# Shaping a nanobody against a NADAR family protein

The starting design is a nanobody whose three binding loops rest on a largely helical surface of a NADAR family protein from Oscillatoria sp. FACHB-1406.

Target sequence: MNIKNASIVDKVELYFYKQFTFFVDYTSPFSQWYIVPFTLNGITYNCAEQFMMYQKALLFGDLQTAKKIIAAKHPQQHQELGRMVQNFDSTIWSQYCQQIVYRGNKEKFSQHEHLLDLLLKTRGTLLVEAYRHDRKWSVGLDRNDPKIFDISQWPGKNWMGLILTKLREDLM

Starting design: QVQLVESGGGLVQVGGSLRLSCVVSGSTVGAFWMGWYRQAPGKRREMVADIIPVGTAEYAGSVKGRFTISRDNAKKTSYLQMNNVKPEDTGVYYCRLDFFGDYWGQGTQVTVSS

Predicted structure:
């Protein structure tokens, strides 16, 4: 079965933006690791990472890991449990992971007026996750690297920033 | 141009069964969530059921054990099998697709009569 990838890169006009909003780590409301509760379908998640890893476990039918993820309190535990999901297939995961991250952030930002306001105040900018060790979700650069201001020099895809930028536009 | 078309609604007697279908057309390749919501007169639209590609489903407590959601990924179609229907199941049923945003059908009326 050939499953085509759904990609956020086709949904955000990257070179439209002349200014950036950077975020670096868990202290930012834009981070997957920012602790704030949100609820979908009767389940309350404590951060977007927990939601993402829970959905990953469900996607691959690993219900035992899914239960551990819901019980875990810290984003580092959610990430580690996500790496242990059984029957993992990277092709299938890559098809759905961006949609999953989008949905978790939609619920997070929609259920907290202050967070929604923070997101909407970034209007006109491209959101950018600055983390040198991730070339998919982040730009693959430290915030202090001067290349961060030149999209053509980014080693990473900035999927996280693109997802949040798309979400902001959808929620306006 | 994503379009969702519901069918199968209508009049059903209390305790009876009804099957709703939702066909998705357009360029929504590989949507993760497909679902059904409903809205009774004077009430908010509420989740009924949600399903992901592998077939794992979530249900509202009020329909659990009576309704079953399924999907055919190749046909981009979701189904809601409604069994043992009750008067409180009356409302407009909407299919929903999550694909970097929400897509909704126009709705199909289900009326449960005694």
């Amino acid at each position: 079965m050939n499953i085509k990838n759904a990609s956020i890169v086709d949904k955000v006009e990257l070179y439209f933006y002349k200014q950036f909003t950077f975020f670096v780590d868990y202290t930012s409301p834009f981070s997957q690791w920012y602790i704030v509760p949100f609820t979908l379908n009767g389940i309350t998640y404590n951060c977007a990472e927990q939601f993402m890893m829970y959905q990953k476990a469900l996607l691959f039918g690993d219900l035992q890991t899914a239960k551990k993820i819901i019980a875990a309190k810290h984003p580092q535990q959610h990430q580690e449990l996500g790496r242990m999901v059984q029957n993992f297939d990277s092709t299938i995961w890559s098809q759905y992971c961006q949609q999953i991250v989008y949905r978790g952030n939609k619920e997070k930002f929609s259920q907290h007026e202050h967070l929604l306001d923070l997101l909407l105040k970034t209007r006109g900018t491209l959101l950018v996750e600055a983390y040198r060790h991730d070339r998919k979700w982040s730009v693959g650069l430290d915030r202090n690297d001067p290349k961060i201001f030149d999209i053509s020099q980014w080693p990473g895809k900035n999927w996280m920033g693109l997802i949040l930028t798309k979400l902001r536009e959808d929620l306006m | 141009q994503v379009q969702l078309v519901e069918s199968g609604g209508g009049l059903v007697q209390v305790g009876g069964s009804l099957r709703l279908s939702c066909v998705v057309s357009g360029s929504t390749v590989g949507a993760f969530w497909m679902g059904w919501y409903r809205q009774a007169p004077g009430k908010r639209r509420e989740m009924v059921a949600d399903i992901i590609p592998v077939g794992t489903a979530e249900y509202a407590g009020s329909v659990k054990g009576r309704f079953t959601i399924s999907r055919d990924n190749a046909k981009k179609t979701s189904y809601l099998q409604m069994n043992n229907v009750k008067p409180e199941d009356t409302g407009v049923y909407y299919c929903r697709l999550d694909f970097f945003g929400d897509y909704w059908g126009q709705g199909t009326q289900v009326t449960v009569s005694s």

Numbering runs sequentially along each chain, not by an antibody scheme. In CDR1, binder Phe32 nestles among target Leu59, Tyr96, Gln99 and Ile100. CDR2 meets target Asn41, Leu58 and Leu59. In CDR3, binder Phe100 spans a patch including target Ile8 and Tyr102, while binder Asp98 and Asp102 face the positive patch of target Arg103 and Lys106.

All structures here are modeled, and the binding effects estimated from them await experimental testing.

## 1. Positions 31, 32 and 96

What happens with proline in place of the binder's Ala31, arginine in place of Phe32 and tyrosine in place of Arg96?

Prediction: A large loss. Phe32 fills a mostly hydrophobic site, where arginine's charge is probably costly to bury. The variant cannot be placed reliably, so its own contacts are unknown.

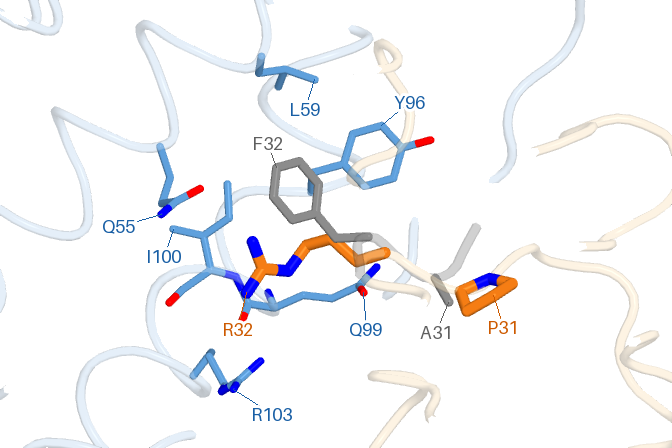
Arg32 and Pro31 overlaid on the parent's pose near target Leu59, Tyr96 and Gln99, with old side chains gray, new ones orange and target residues blue. In every panel, a dashed line is a polar contact in that particular model; the text follows the consensus of the predictions, so the two can differ.

## 2. Positions 96, 100 and 102

How about glutamine in place of Arg96, tryptophan in place of Phe100 and tyrosine in place of Asp102?

Prediction: This design comes out far behind, with no dependable placement. Glutamine removes a positive charge near target Arg103 and Lys106, but tyrosine cannot keep Asp102's salt bridge to that lysine, and tryptophan may crowd Phe100's site.

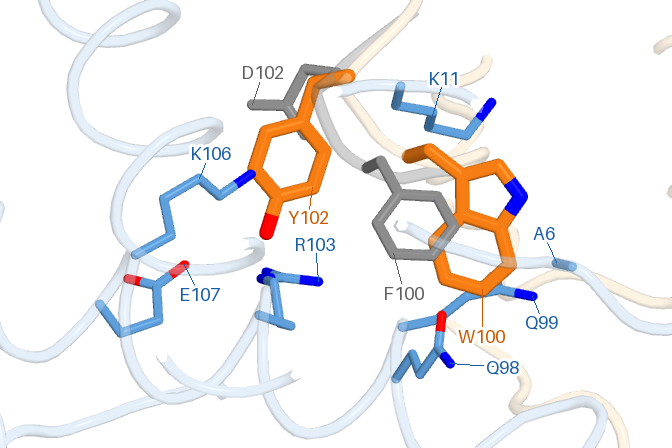
Trp100 and Tyr102 overlaid near target Lys11, Gln99 and Lys106.

## 3. Positions 29 and 58

What follows from tyrosine in place of Val29 and leucine in place of Glu58?

Prediction: The loss is large. Val29 only grazes target Ala6, as Glu58 does target Asn41 and Ile43. These faint contacts do not explain the result, and the variant's position is uncertain.

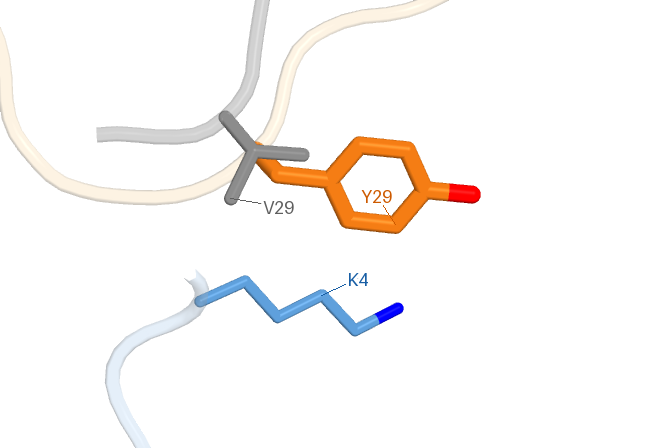
Tyr29 overlaid near target Lys4.

## 4. Positions 29, 54 and 101

What would you expect from threonine in place of Val29, isoleucine in place of Val54 and tyrosine in place of Gly101?

Prediction: It falls far behind, without a clear binding orientation. Val54 rests against target Leu59, and Gly101 brushes target Tyr102. Added bulk or lost glycine flexibility might disturb the loops.

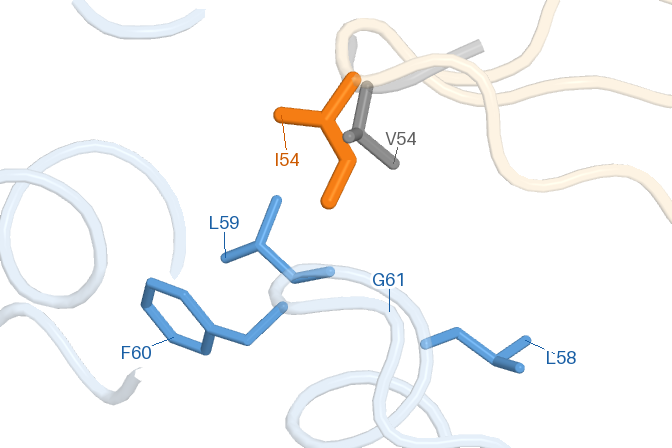
Ile54 beside target Leu58 and Leu59.

## 5. Positions 32, 96 and 98

What of leucine in place of Phe32, lysine in place of Arg96 and asparagine in place of Asp98?

Prediction: A large loss, leaving the complex poorly defined. Lysine keeps the positive charge near target Arg103 and Lys106, while neutral asparagine cannot form Asp98's salt bridges to them. Leucine may also underfill Phe32's site.

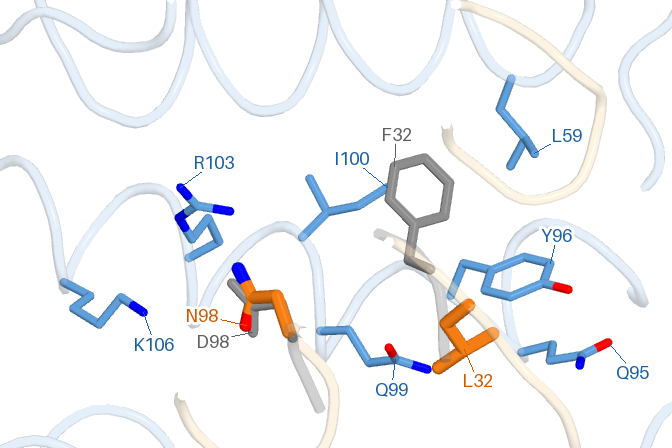
Leu32 and Asn98 overlaid near target Tyr96, Arg103 and Lys106.

## 6. Positions 32 and 102

How does the binder fare with serine in place of Phe32 and glutamate in place of Asp102?

Prediction: It trails the parent by a wide margin and finds no settled position. Glutamate retains the charge facing target Lys106, so suspicion falls more on removing the ring from target Leu59, Tyr96 and Ile100.

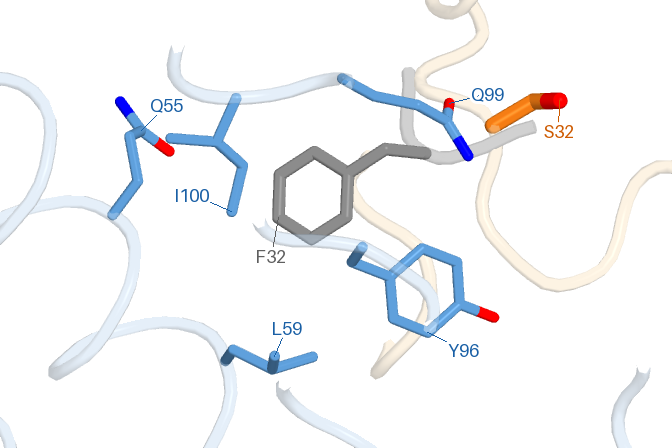
Ser32 overlaid near target Leu59, Tyr96 and Ile100.

## 7. Positions 99 and 100

What comes of methionine in place of Phe99 and arginine in place of Phe100?

Prediction: A steep loss. Both parent rings lie against target Ala6, Lys11 and Gln99. Arginine might be repelled by target Lys11 and Lys166, though the variant's geometry is too uncertain to tell.

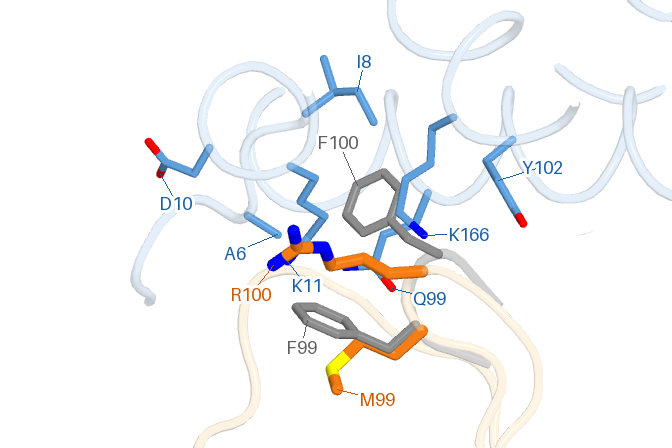
Arg100 and Met99 overlaid near target Ile8, Lys11 and Lys166.

## 8. Positions 30, 31 and 32

What if CDR1 carries phenylalanine in place of Gly30, glycine in place of Ala31 and histidine in place of Phe32?

Prediction: The design lands far behind, with no trustworthy placement. The backbones of Gly30 and Phe32 hydrogen-bond to target Gln99 in the parent. Moving the glycine could reshape this loop, and histidine offers a smaller, more polar ring.

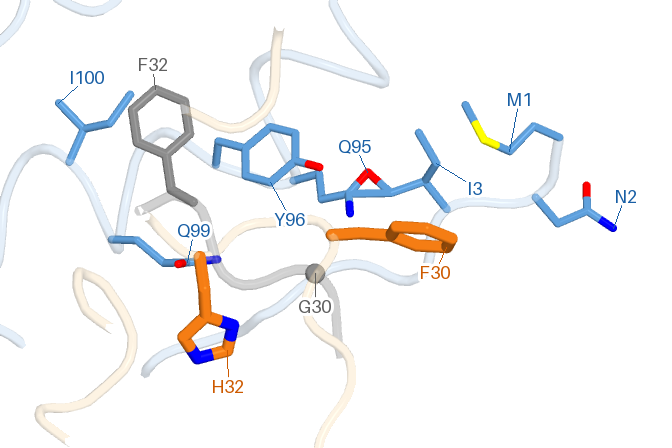
His32 and Phe30 overlaid near target Gln95, Tyr96 and Gln99.

## 9. Positions 30, 56 and 99

What happens with proline in place of Gly30, valine in place of Thr56 and leucine in place of Phe99?

Prediction: A gain, making this the new parent. Pro30 keeps the backbone hydrogen bond to target Gln99 and adds contact with target Tyr96, while binder Phe32 now also reaches target Gln55. Leu99 retains target Gln99 but gives up Ala6 and Lys11; Val56, like threonine, only skims target Leu58. Proline may steady CDR1, but its contribution is not isolated.

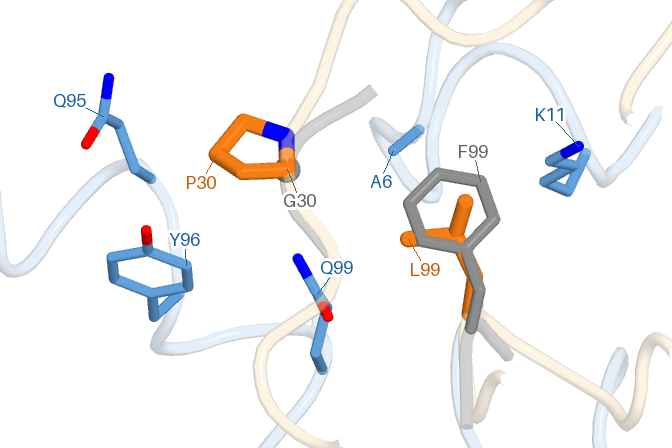
Leu99 and Pro30 with target Ala6, Lys11, Tyr96 and Gln99.

## 10. Positions 28, 30 and 32

How about serine in place of both Thr28 and Pro30, with aspartate in place of Phe32?

Prediction: This comes out far behind, its orientation unresolved. Serine removes the proline ring that meets target Tyr96, and aspartate's charge probably suits the hydrophobic target Leu59 and Ile100 poorly.

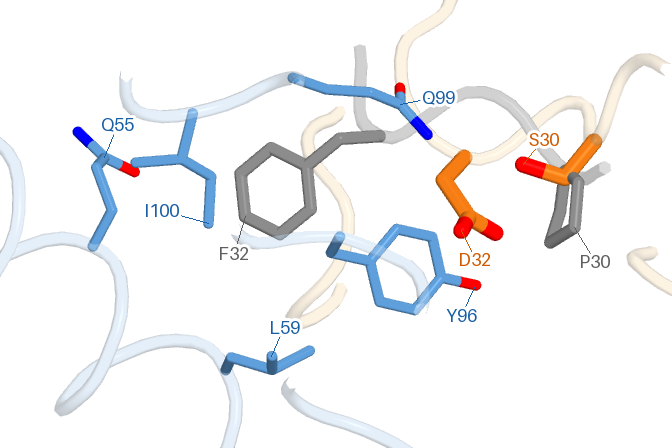
Asp32 and Ser30 overlaid near target Leu59, Tyr96 and Ile100.

## 11. Positions 32 and 58

What do tryptophan in place of Phe32 and phenylalanine in place of Glu58 bring?

Prediction: They bring a large loss, and no reliable complex emerges. In the parent, Glu58 lies against target Asn41, while Phe32 is surrounded by target Gln55, Leu59, Tyr96, Gln99 and Ile100. Tryptophan may be too large for that space.

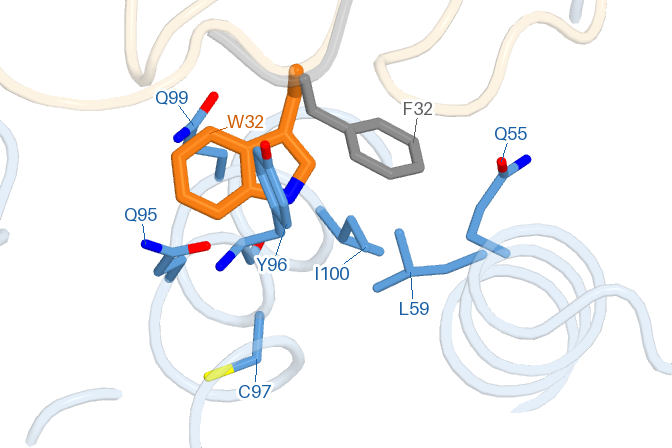
Trp32 overlaid near target Gln55, Leu59 and Tyr96.

## 12. Positions 28, 96 and 102

What follows from tyrosine in place of both Thr28 and Arg96, with arginine in place of Asp102?

Prediction: The design ends up far behind. Thr28's hydrogen bond to the backbone of target Lys4 disappears, and neither tyrosine finds a lasting contact. Position 102 trades its salt bridge with target Lys106 for likely repulsion from target Arg103. Binder Phe32 also loses touch with target Gln55.

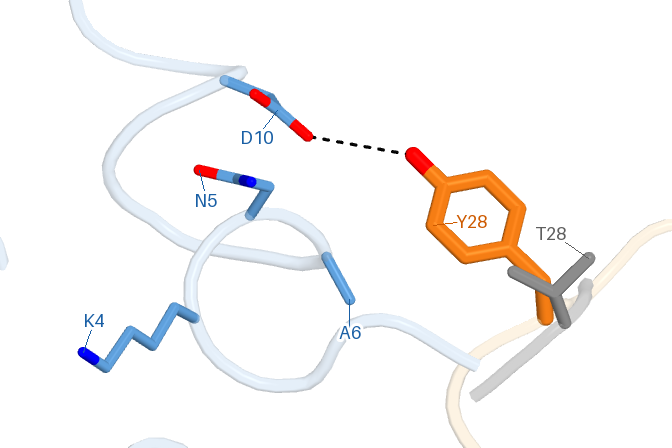
Tyr28 near target Lys4, Asn5 and Ala6.

## 13. Positions 28, 29 and 98

What would you expect from isoleucine in place of both Thr28 and Val29, with serine in place of Asp98?

Prediction: A large loss, with the binder's placement in doubt. The parent's Val29 touches target Ala6, its Thr28 hydrogen-bonds to target Lys4, and its Asp98 pairs with target Arg103. Removing Thr28's hydroxyl and Asp98's charge plausibly contributes.

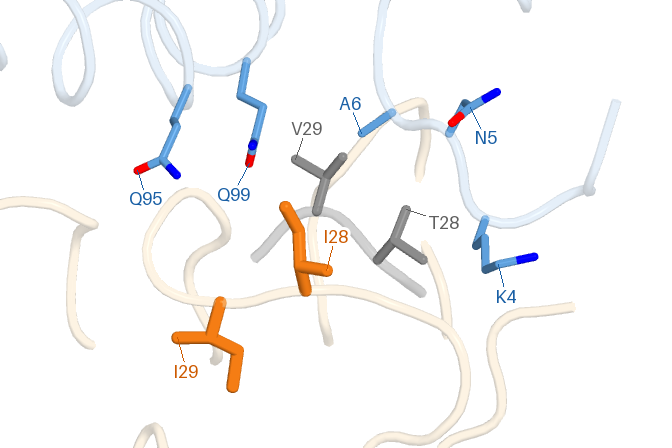
Ile28 and Ile29 overlaid near target Lys4 and Ala6.

## 14. Positions 33 and 58

What of tyrosine in place of Trp33 and phenylalanine in place of Glu58?

Prediction: It comes out ahead and becomes the parent. Trp33 lies against target Phe51, Gln55, Ile100 and Arg103; Tyr33 instead touches target Leu40 and hydrogen-bonds to target Gln55, whose amide suits a hydroxyl partner. Phe58 maintains contact with target Asn41, against which binder Asp50 now also packs. Neither substitution is tested alone, but Phe58's acceptance here points toward Trp32 as the trouble in design 11.

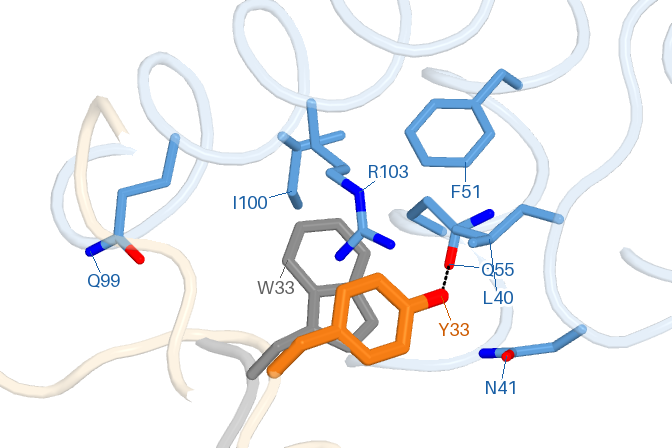
Tyr33 among target Leu40, Phe51 and Gln55.

## 15. Positions 33 and 58

How does the binder fare with glycine in place of Tyr33 and leucine in place of Phe58?

Prediction: It drops far behind and cannot be positioned with confidence. Glycine has no side chain to reach target Leu40 or Gln55, and leucine may cover target Asn41 less well.

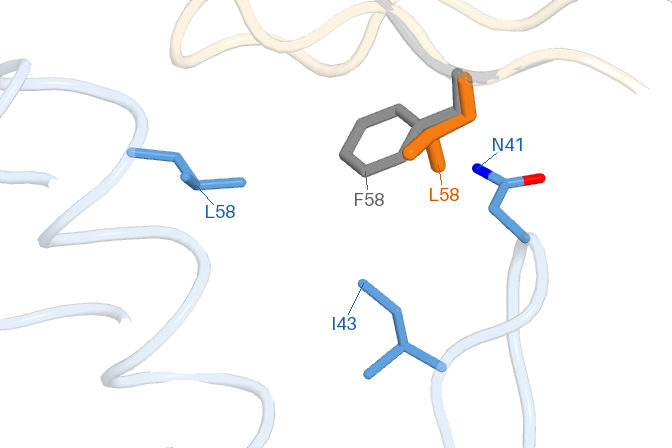
Leu58 overlaid near target Asn41, Ile43 and Leu58.

## What this target wants

Design 14 is the best overall, a large predicted gain over the start. It carries Pro30, Val56 and Leu99 from design 9, plus Tyr33 and Phe58.

Final design: QVQLVESGGGLVQVGGSLRLSCVVSGSTVPAFYMGWYRQAPGKRREMVADIIPVGVAFYAGSVKGRFTISRDNAKKTSYLQMNNVKPEDTGVYYCRLDLFGDYWGQGTQVTVSS

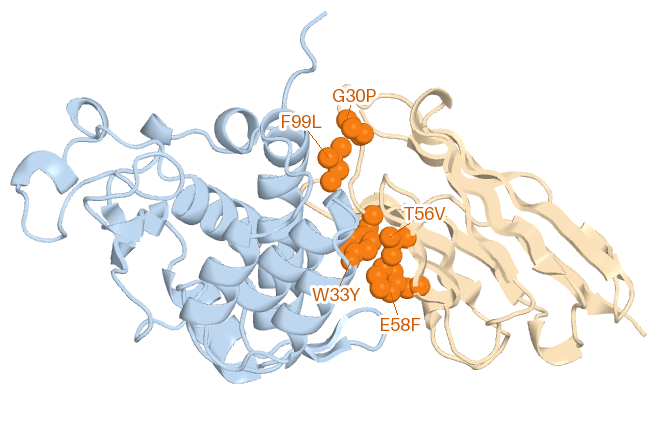
The final complex, with the target pale blue, the binder pale orange and side chains that differ from the start as orange spheres.

The predictions favor a CDR1 with proline at 30 against target Tyr96, phenylalanine at 32 in the hydrophobic site, and backbone hydrogen bonds from both to target Gln99. They also favor a hydrogen-bonding tyrosine at 33, facing target Gln55, together with phenylalanine at 58 over target Asn41. Binder Ile52 and Val54 supply hydrophobic cover for target Leu58 and Leu59.

In CDR3, the favored pattern accepts leucine at 99, keeps phenylalanine at 100, and retains aspartates at 98 and 102 opposite target Arg103 and Lys106.

The predictions disfavor every tested design that replaces binder Phe32, Phe100, Asp98 or Asp102, even conservatively, or strips the side chain from position 33. Because substitutions always come in groups, these preferences for single positions remain inferences.